# A nanobody against a TusA family sulfurtransferase

The target was a sulfurtransferase TusA family protein from Alphaproteobacteria.

Target sequence: METLDVRGLKCPLPVLKANKALRGMAPGAELLVLATDPAAEKDFPAFAEETGHGLVSLAKEDEVLRVVLRRREG

Starting nanobody, numbered sequentially along the chain: QVQLQESGGGLVQPGSSLRLSCAASGFDISKMILHWVRQAPGKGPEWVSSISAIRGITNYATSVKGRFSISRDNPSKTLYLQMNSLRPEDSAVYYCAAFGFRKEGGDFSLLFYRGQGTQVTVSS

Backbone model:
């Protein structure tokens, strides 16, 4: 599983970088995103909904948001 | 053309209330996540609150939870922040921001807009 570390980055950068990373991945592949911007907790579910990428999990631990996204089939 | 414009800031005493407005022009906010962010002198930007597009789900920074209330009115393309029980540490320039995506062929582009800000000063 590929990991994208965007801790310290602020909206819109975490989602912008996740979108770019997913474009380079095979359909069905999973990406782990690490973010600290509080806005990311709302931004990533909206991103997955709008783009069709899967939101596999979203959890916050020690003020780090851990998002697992699945590259869409299209 | 495309613009977010904040208003409603001012100089107030501690314990006062203010209502900020953010008017969008040139685009449809109904499918976008809306945010309030503030920046005090000498500090980096601080996220304050968000409201989701479809369900209107709100979220707040712990420093403002229970005192601030975010709302949106999609027909008037306006975002609001009701700020109650204001404290000197709430003094900042308050910005609204809109975040969403546009489909371009087989891919999506980020849409992100931010206003010019409105000053809130809380001083005794």
């Amino acid at each position: 599983m590929e990991t994208l570390d965007v801790r310290g980055l602020k909206c819109p950068l975490p989602v912008l970088k996740a979108n770019k990373a997913l474009r380079g991945m095979a359909p069905g592949a999973e990406l782990l995103v690490l973010a600290t911007d509080p806005a990311a907790e709302k931004d990533f579910p909206a991103f997955a909904e709008e783009t069709g990428h899967g939101l596999v999990s979203l959890a916050k631990e020690d003020e780090v948001l851990r998002v697992v996204l699945r590259r869409r089939e299209g | 053309q495309v613009q977010l414009q904040e208003s409603g800031g001012g100089l107030v005493q501690p314990g006062s209330s203010l209502r900020l407005s953010c008017a969008a022009s040139g685009f449809d906010i109904s499918k976008m996540i809306l945010h309030w962010v503030r920046q005090a002198p000498g500090k980096g930007p601080e996220w304050v609150s968000s409201i989701s597009a479809i369900r209107g789900i709100t979220n707040y920074a712990t420093s403002v939870k229970g005192r601030f209330s975010i709302s949106r009115d999609n027909p008037s393309k306006t975002l609001y922040l009701q700020m109650n029980s204001l404290r000197p540490e709430d003094s900042a320039v308050y910005y609204c921001a809109a975040f969403g995506f546009r489909k371009e062929g087989g891919d999506f582009s980020l849409l992100f807009y931010r206003g010019q800000g409105t000053q809130v000063t809380v001083s005794s």

All structures and binding effects described here came from computed models of the complex, and none was measured.

## CDR3 at target residues C11 and P12

Following F112D, the target was predicted to be bound far worse than by the starting design. In CDR3, the binder's F112 had rested against target C11 and P12, whereas the variant had no reliable binding pose. A short, charged aspartate was probably a poor replacement for a ring covering nonpolar surface.

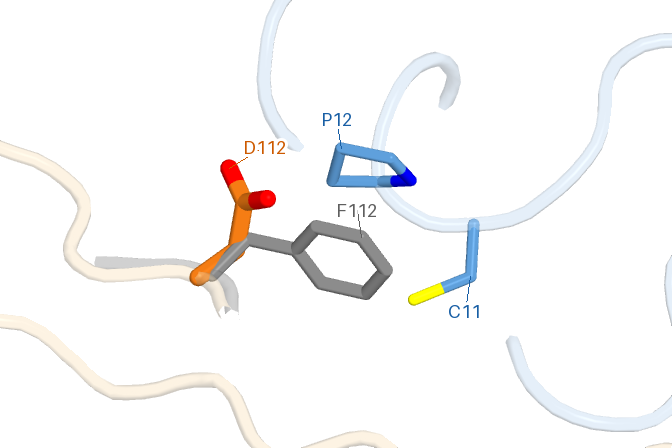
F112D laid onto the earlier design's pose, with the old side chain in gray, the new one in orange and target C11 and P12 in blue. Throughout, dashed lines are the polar contacts of just the one model drawn; the text follows the consensus of the predictions, so the two can differ.

Carrying F99W, the binder was impaired in predicted binding relative to the start. Its CDR3 residue F99 had contacted target C11, P12, V15 and D43, but with tryptophan the complex could not be modeled with confidence. The larger ring may have lacked room, and the starting design stayed in place.

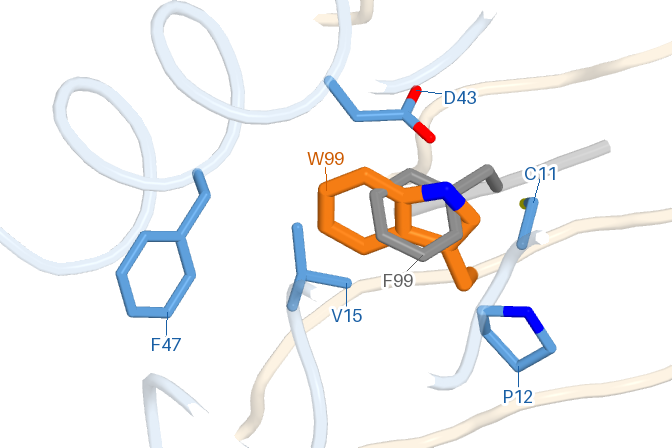
F99W with target C11, P12, V15, D43 and F47.

## Beside the target helices at E49 and L16

When I54K was introduced, predicted binding improved. This CDR2 position only grazed target E49, both before and after, so direct contacts did not explain the gain. A positive lysine near a negative glutamate may have supplied longer-range attraction. The variant became the best design so far.

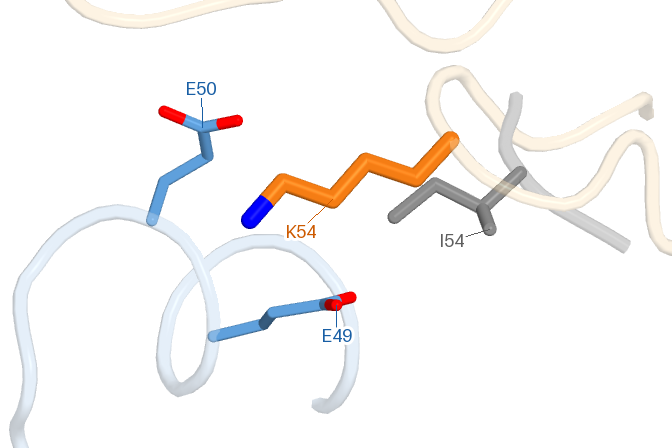
I54K with target E49 and E50.

The next substitution modeled was L110V, and it appeared to enhance binding further. In CDR3, leucine had touched target P12 and L16, while valine kept only L16. The salt bridge from binder D107 to target R23 also disappeared. These losses left the improvement unexplained, but V110 was carried forward with K54.

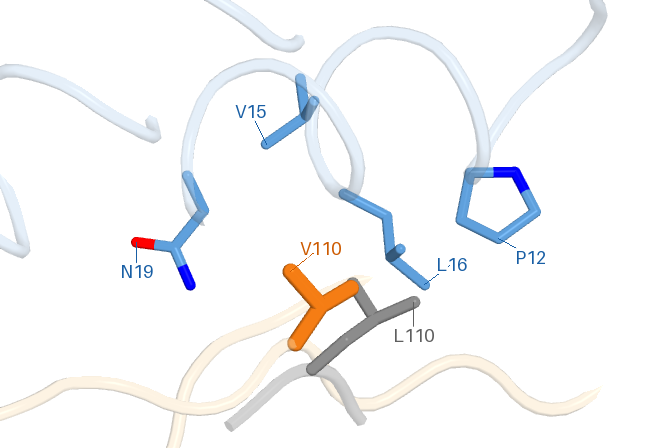
L110V with target P12, V15, L16 and N19.

## Position 99 and the surface around target D43

For predicted binding, N59Q together with F99H was severely detrimental compared with the best design so far. N59 in CDR2 had lain against target K42, and binder F99 against the patch around target C11. No dependable pose remained. Histidine may have been too polar for that largely nonpolar patch, although its effect could not be separated from the glutamine's.

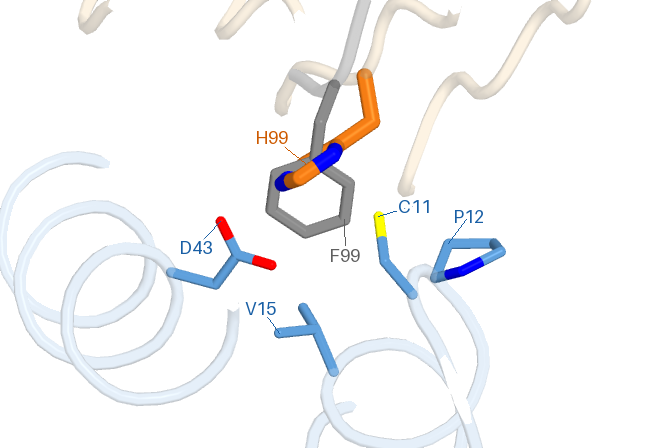
F99H with target C11, P12, V15 and D43.

Following F99W and F112Y together, the target was expected to be bound far worse than by the best design so far. The two phenylalanines had shared target C11 and P12, and the variant could not be placed reliably. Enlarging both rings may have crowded this shared surface.

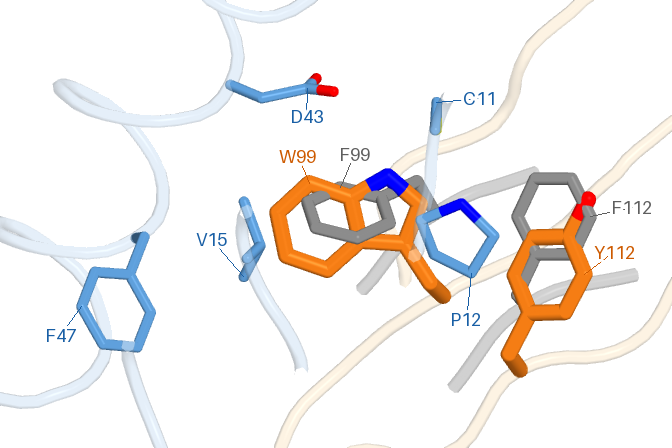
F99W and F112Y with target C11, P12, V15, D43 and F47.

Carrying F99W as its only new substitution, the binder was greatly impaired in modeled binding relative to the best design so far. The phenylalanine's contacts again gave way to an uncertain pose, now with K54 and V110 present. Tryptophan alone was thus enough for a large loss, which left the effect of F112Y unknown.

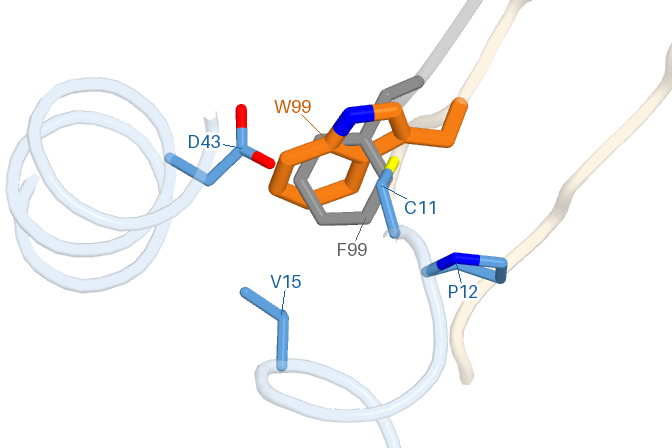
F99W with target C11, P12, V15 and D43.

When S52T and F99L were introduced together, predicted binding improved greatly. In CDR2, S52 had made no lasting contact, whereas threonine, with its extra methyl group, met target K42. Binder L99 kept target C11 and D43 but gave up P12 and V15, and binder D107 regained its salt bridge to target R23.

A smaller nonpolar residue at 99 may have let CDR3 settle more comfortably, or the new threonine contact may have mattered more, since neither substitution was tested alone. Both joined K54 and V110 in the best design so far.

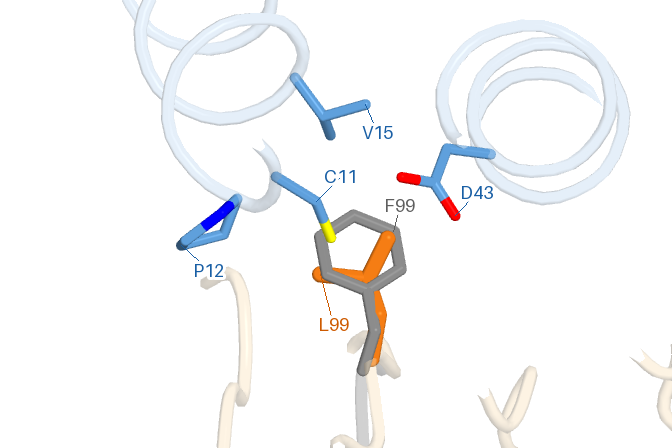
F99L with target C11, P12, V15 and D43.

## CDR1 and CDR2 along the target helix from K42 to E49

Modeled next was I57T, which appeared to leave binding essentially unaffected. At this CDR2 position, isoleucine and threonine alike merely brushed target K42, so the change in polarity probably had little to disturb. The substitution was not kept.

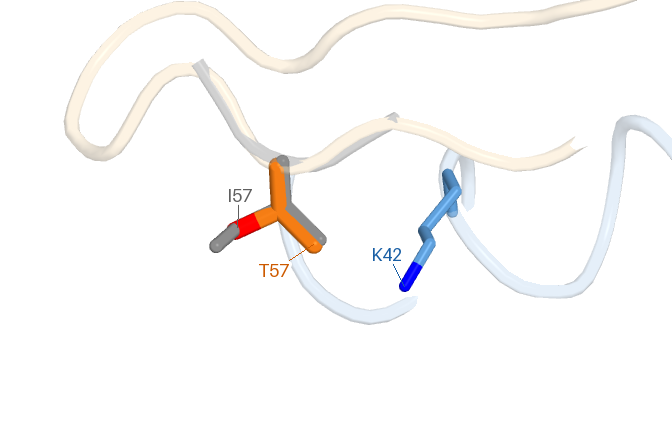
I57T with target K42.

For predicted binding, I33T combined with K54R was about neutral. I33 in CDR1 had been seated against target D43 and A46, while threonine only skimmed these and K42. Binder K54 by now formed a salt bridge with target E49, which arginine, also positive, preserved.

Elsewhere, binder S50 gained contact with target K42 and binder L99 with target V15, while binder F101 exchanged target A46 for T51. These shifts may have offset the looser fit at 33. Neither substitution was carried forward.

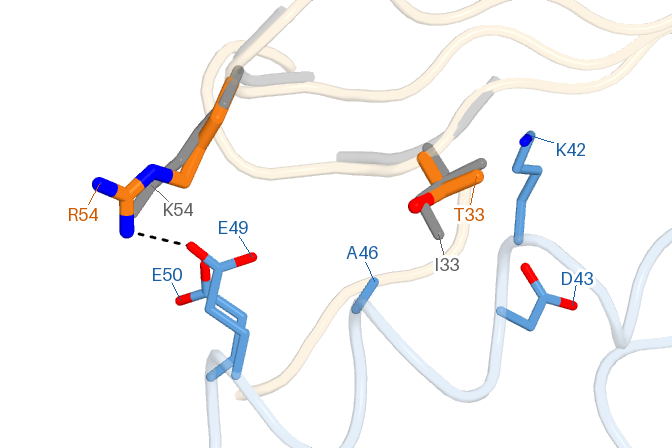
I33T and K54R with target K42, D43, A46, E49 and E50.

## The CDR3 face and its neighbors

Following F101P and F108L, the target was predicted to be bound far worse than by the best design so far. Binder F101 had nestled among target V15, A46, F47 and E50. Binder F108 had touched target E50, T51 and R72, with a backbone hydrogen bond to N19. The variant had no convincing pose. Losing both rings probably removed useful packing, and proline may also have distorted the loop, but the causes could not be separated.

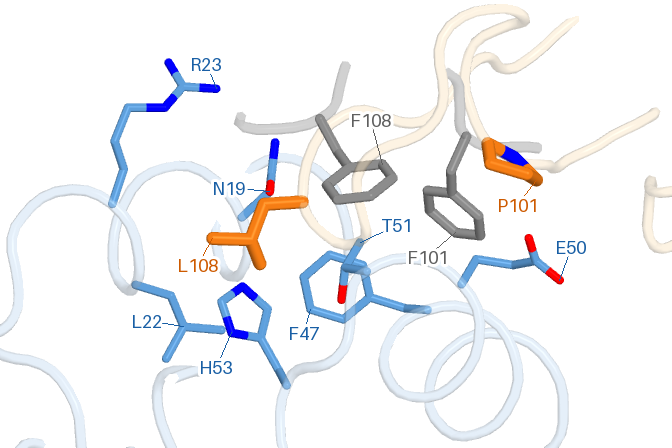
F101P and F108L laid onto the earlier design's pose, with target residues including N19, F47, E50 and T51.

Carrying L99K and F101K, the binder was severely impaired in predicted binding. L99 had contacted target C11 and D43, and F101 the patch around target F47, but the lysine variant could not be positioned with confidence. Although the target's acidic D43 and E50 lay nearby, they probably could not repay the cost of burying two charges.

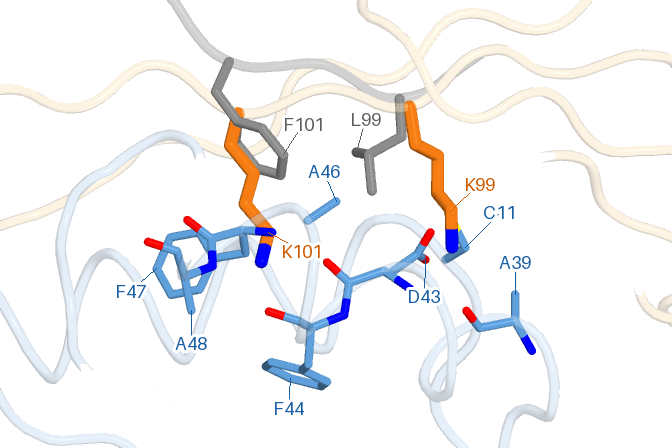
L99K and F101K laid onto the earlier design's pose, with target residues including C11, D43, A46 and F47.

When F108Q and V110I were introduced into the best design so far, computed binding was weakened. Glutamine held none of F108's contacts, while isoleucine reached beyond target L16 to N19 and F47. Binder G106 switched its backbone hydrogen bond from target R72 to N19, binder D107 lost its packing against target R23, and binder L99 gained target V15. Loss of the ring at 108 plausibly outweighed the added contacts, though the pair did not establish this.

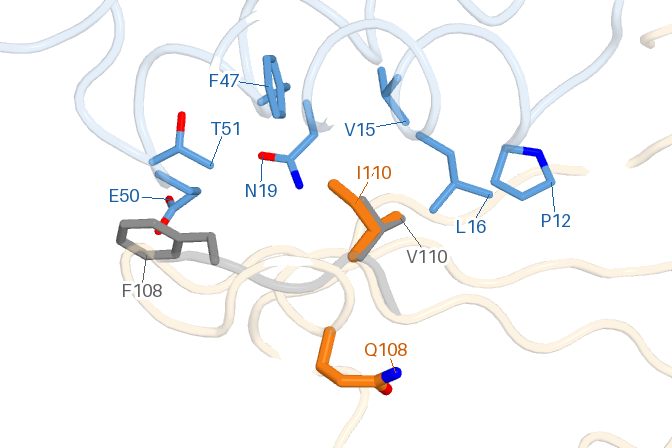
F108Q and V110I with target residues including L16, N19, F47, E50 and T51.

The substitution modeled next was F112K, and it appeared to impair binding greatly. The ring's contacts with target C11 and P12 gave way to an unreliable pose. Aspartate had fared similarly, suggesting that this site needed nonpolar cover rather than a charge of either sign.

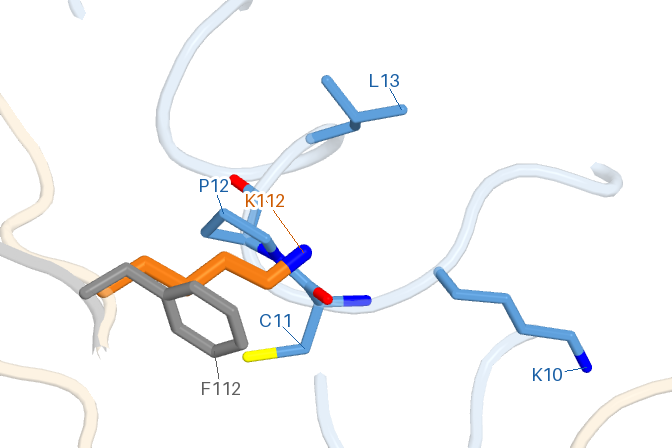
F112K laid onto the earlier design's pose, with target K10, C11, P12 and L13.

For predicted binding, N59Y with V110I was roughly neutral. Tyrosine retained asparagine's contact with target K42, and isoleucine added target V15, N19 and F47 to L16. The binder's framework residue W47 gained target K42 as binder T52 lost it, and binder L99 lost target C11.

Broader contact at 110 thus came with no net gain, and the pair was not kept. The tolerance of I110 here pointed to F108Q as the likelier cause of the loss when those two were combined.

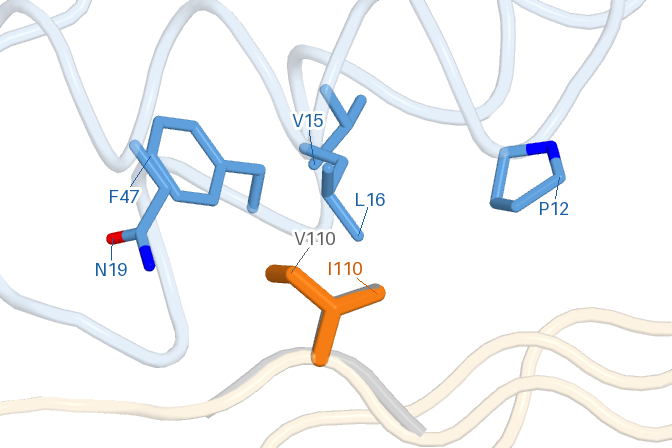
V110I with target P12, V15, L16, N19 and F47.

Following F112R, the target was expected to be bound far worse than by the best design so far. Where phenylalanine had covered target C11 and P12, arginine yielded no trustworthy pose. Its flat but charged end group apparently could not stand in for a nonpolar ring.

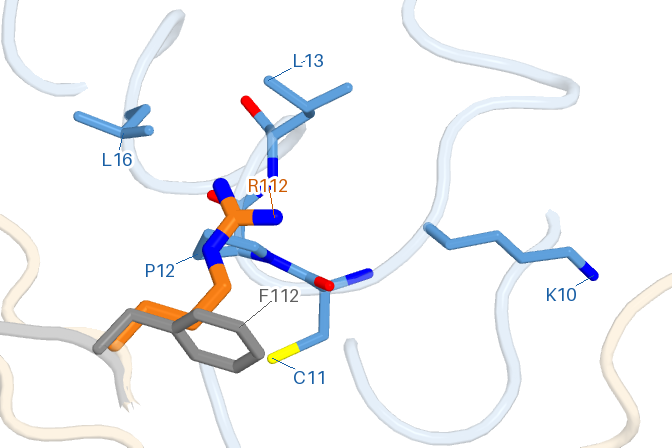
F112R laid onto the earlier design's pose, with target K10, C11, P12, L13 and L16.

## The interface as a whole

The best design overall carried S52T, I54K, F99L and L110V. It was predicted to bind far better than the start, with a confidently modeled interface.

Final sequence: QVQLQESGGGLVQPGSSLRLSCAASGFDISKMILHWVRQAPGKGPEWVSSITAKRGITNYATSVKGRFSISRDNPSKTLYLQMNSLRPEDSAVYYCAALGFRKEGGDFSVLFYRGQGTQVTVSS

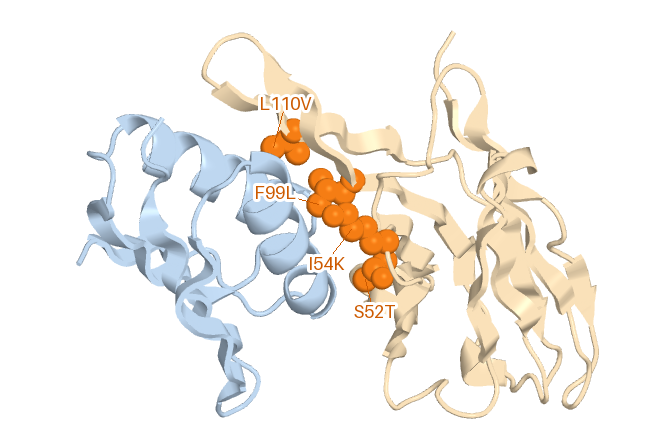
The final complex, with the target in pale blue, the binder in pale orange and the side chains that differ from the start as orange spheres.

The predictions favored a largely nonpolar CDR3 face, with F112 over target C11 and P12, F101 against target V15 and F47, and F108 beside target T51 and R72. The evidence was clearest for F112, since the other two rings were changed only in pairs. Position 99 did best with leucine, in the company of T52. At 110, valine against target L16 was preferred to leucine.

Around this face, the favored models paired opposite charges, with binder K54 at target E49 and binder D107 at target R23. Binder H35 hydrogen-bonded to target D43, and binder W47 rested on target P38 and A39, although H35, W47 and D107 were never varied. Positions 33, 57 and 59 appeared more tolerant in the variants tried.

The predictions argued against tryptophan at 99, any charge at 112, paired lysines at 99 and 101, and the combinations that removed the rings at 101 or 108. They favored well-fitting nonpolar side chains at these CDR3 sites, and extra bulk or additional contacts did not by themselves bring better predicted binding.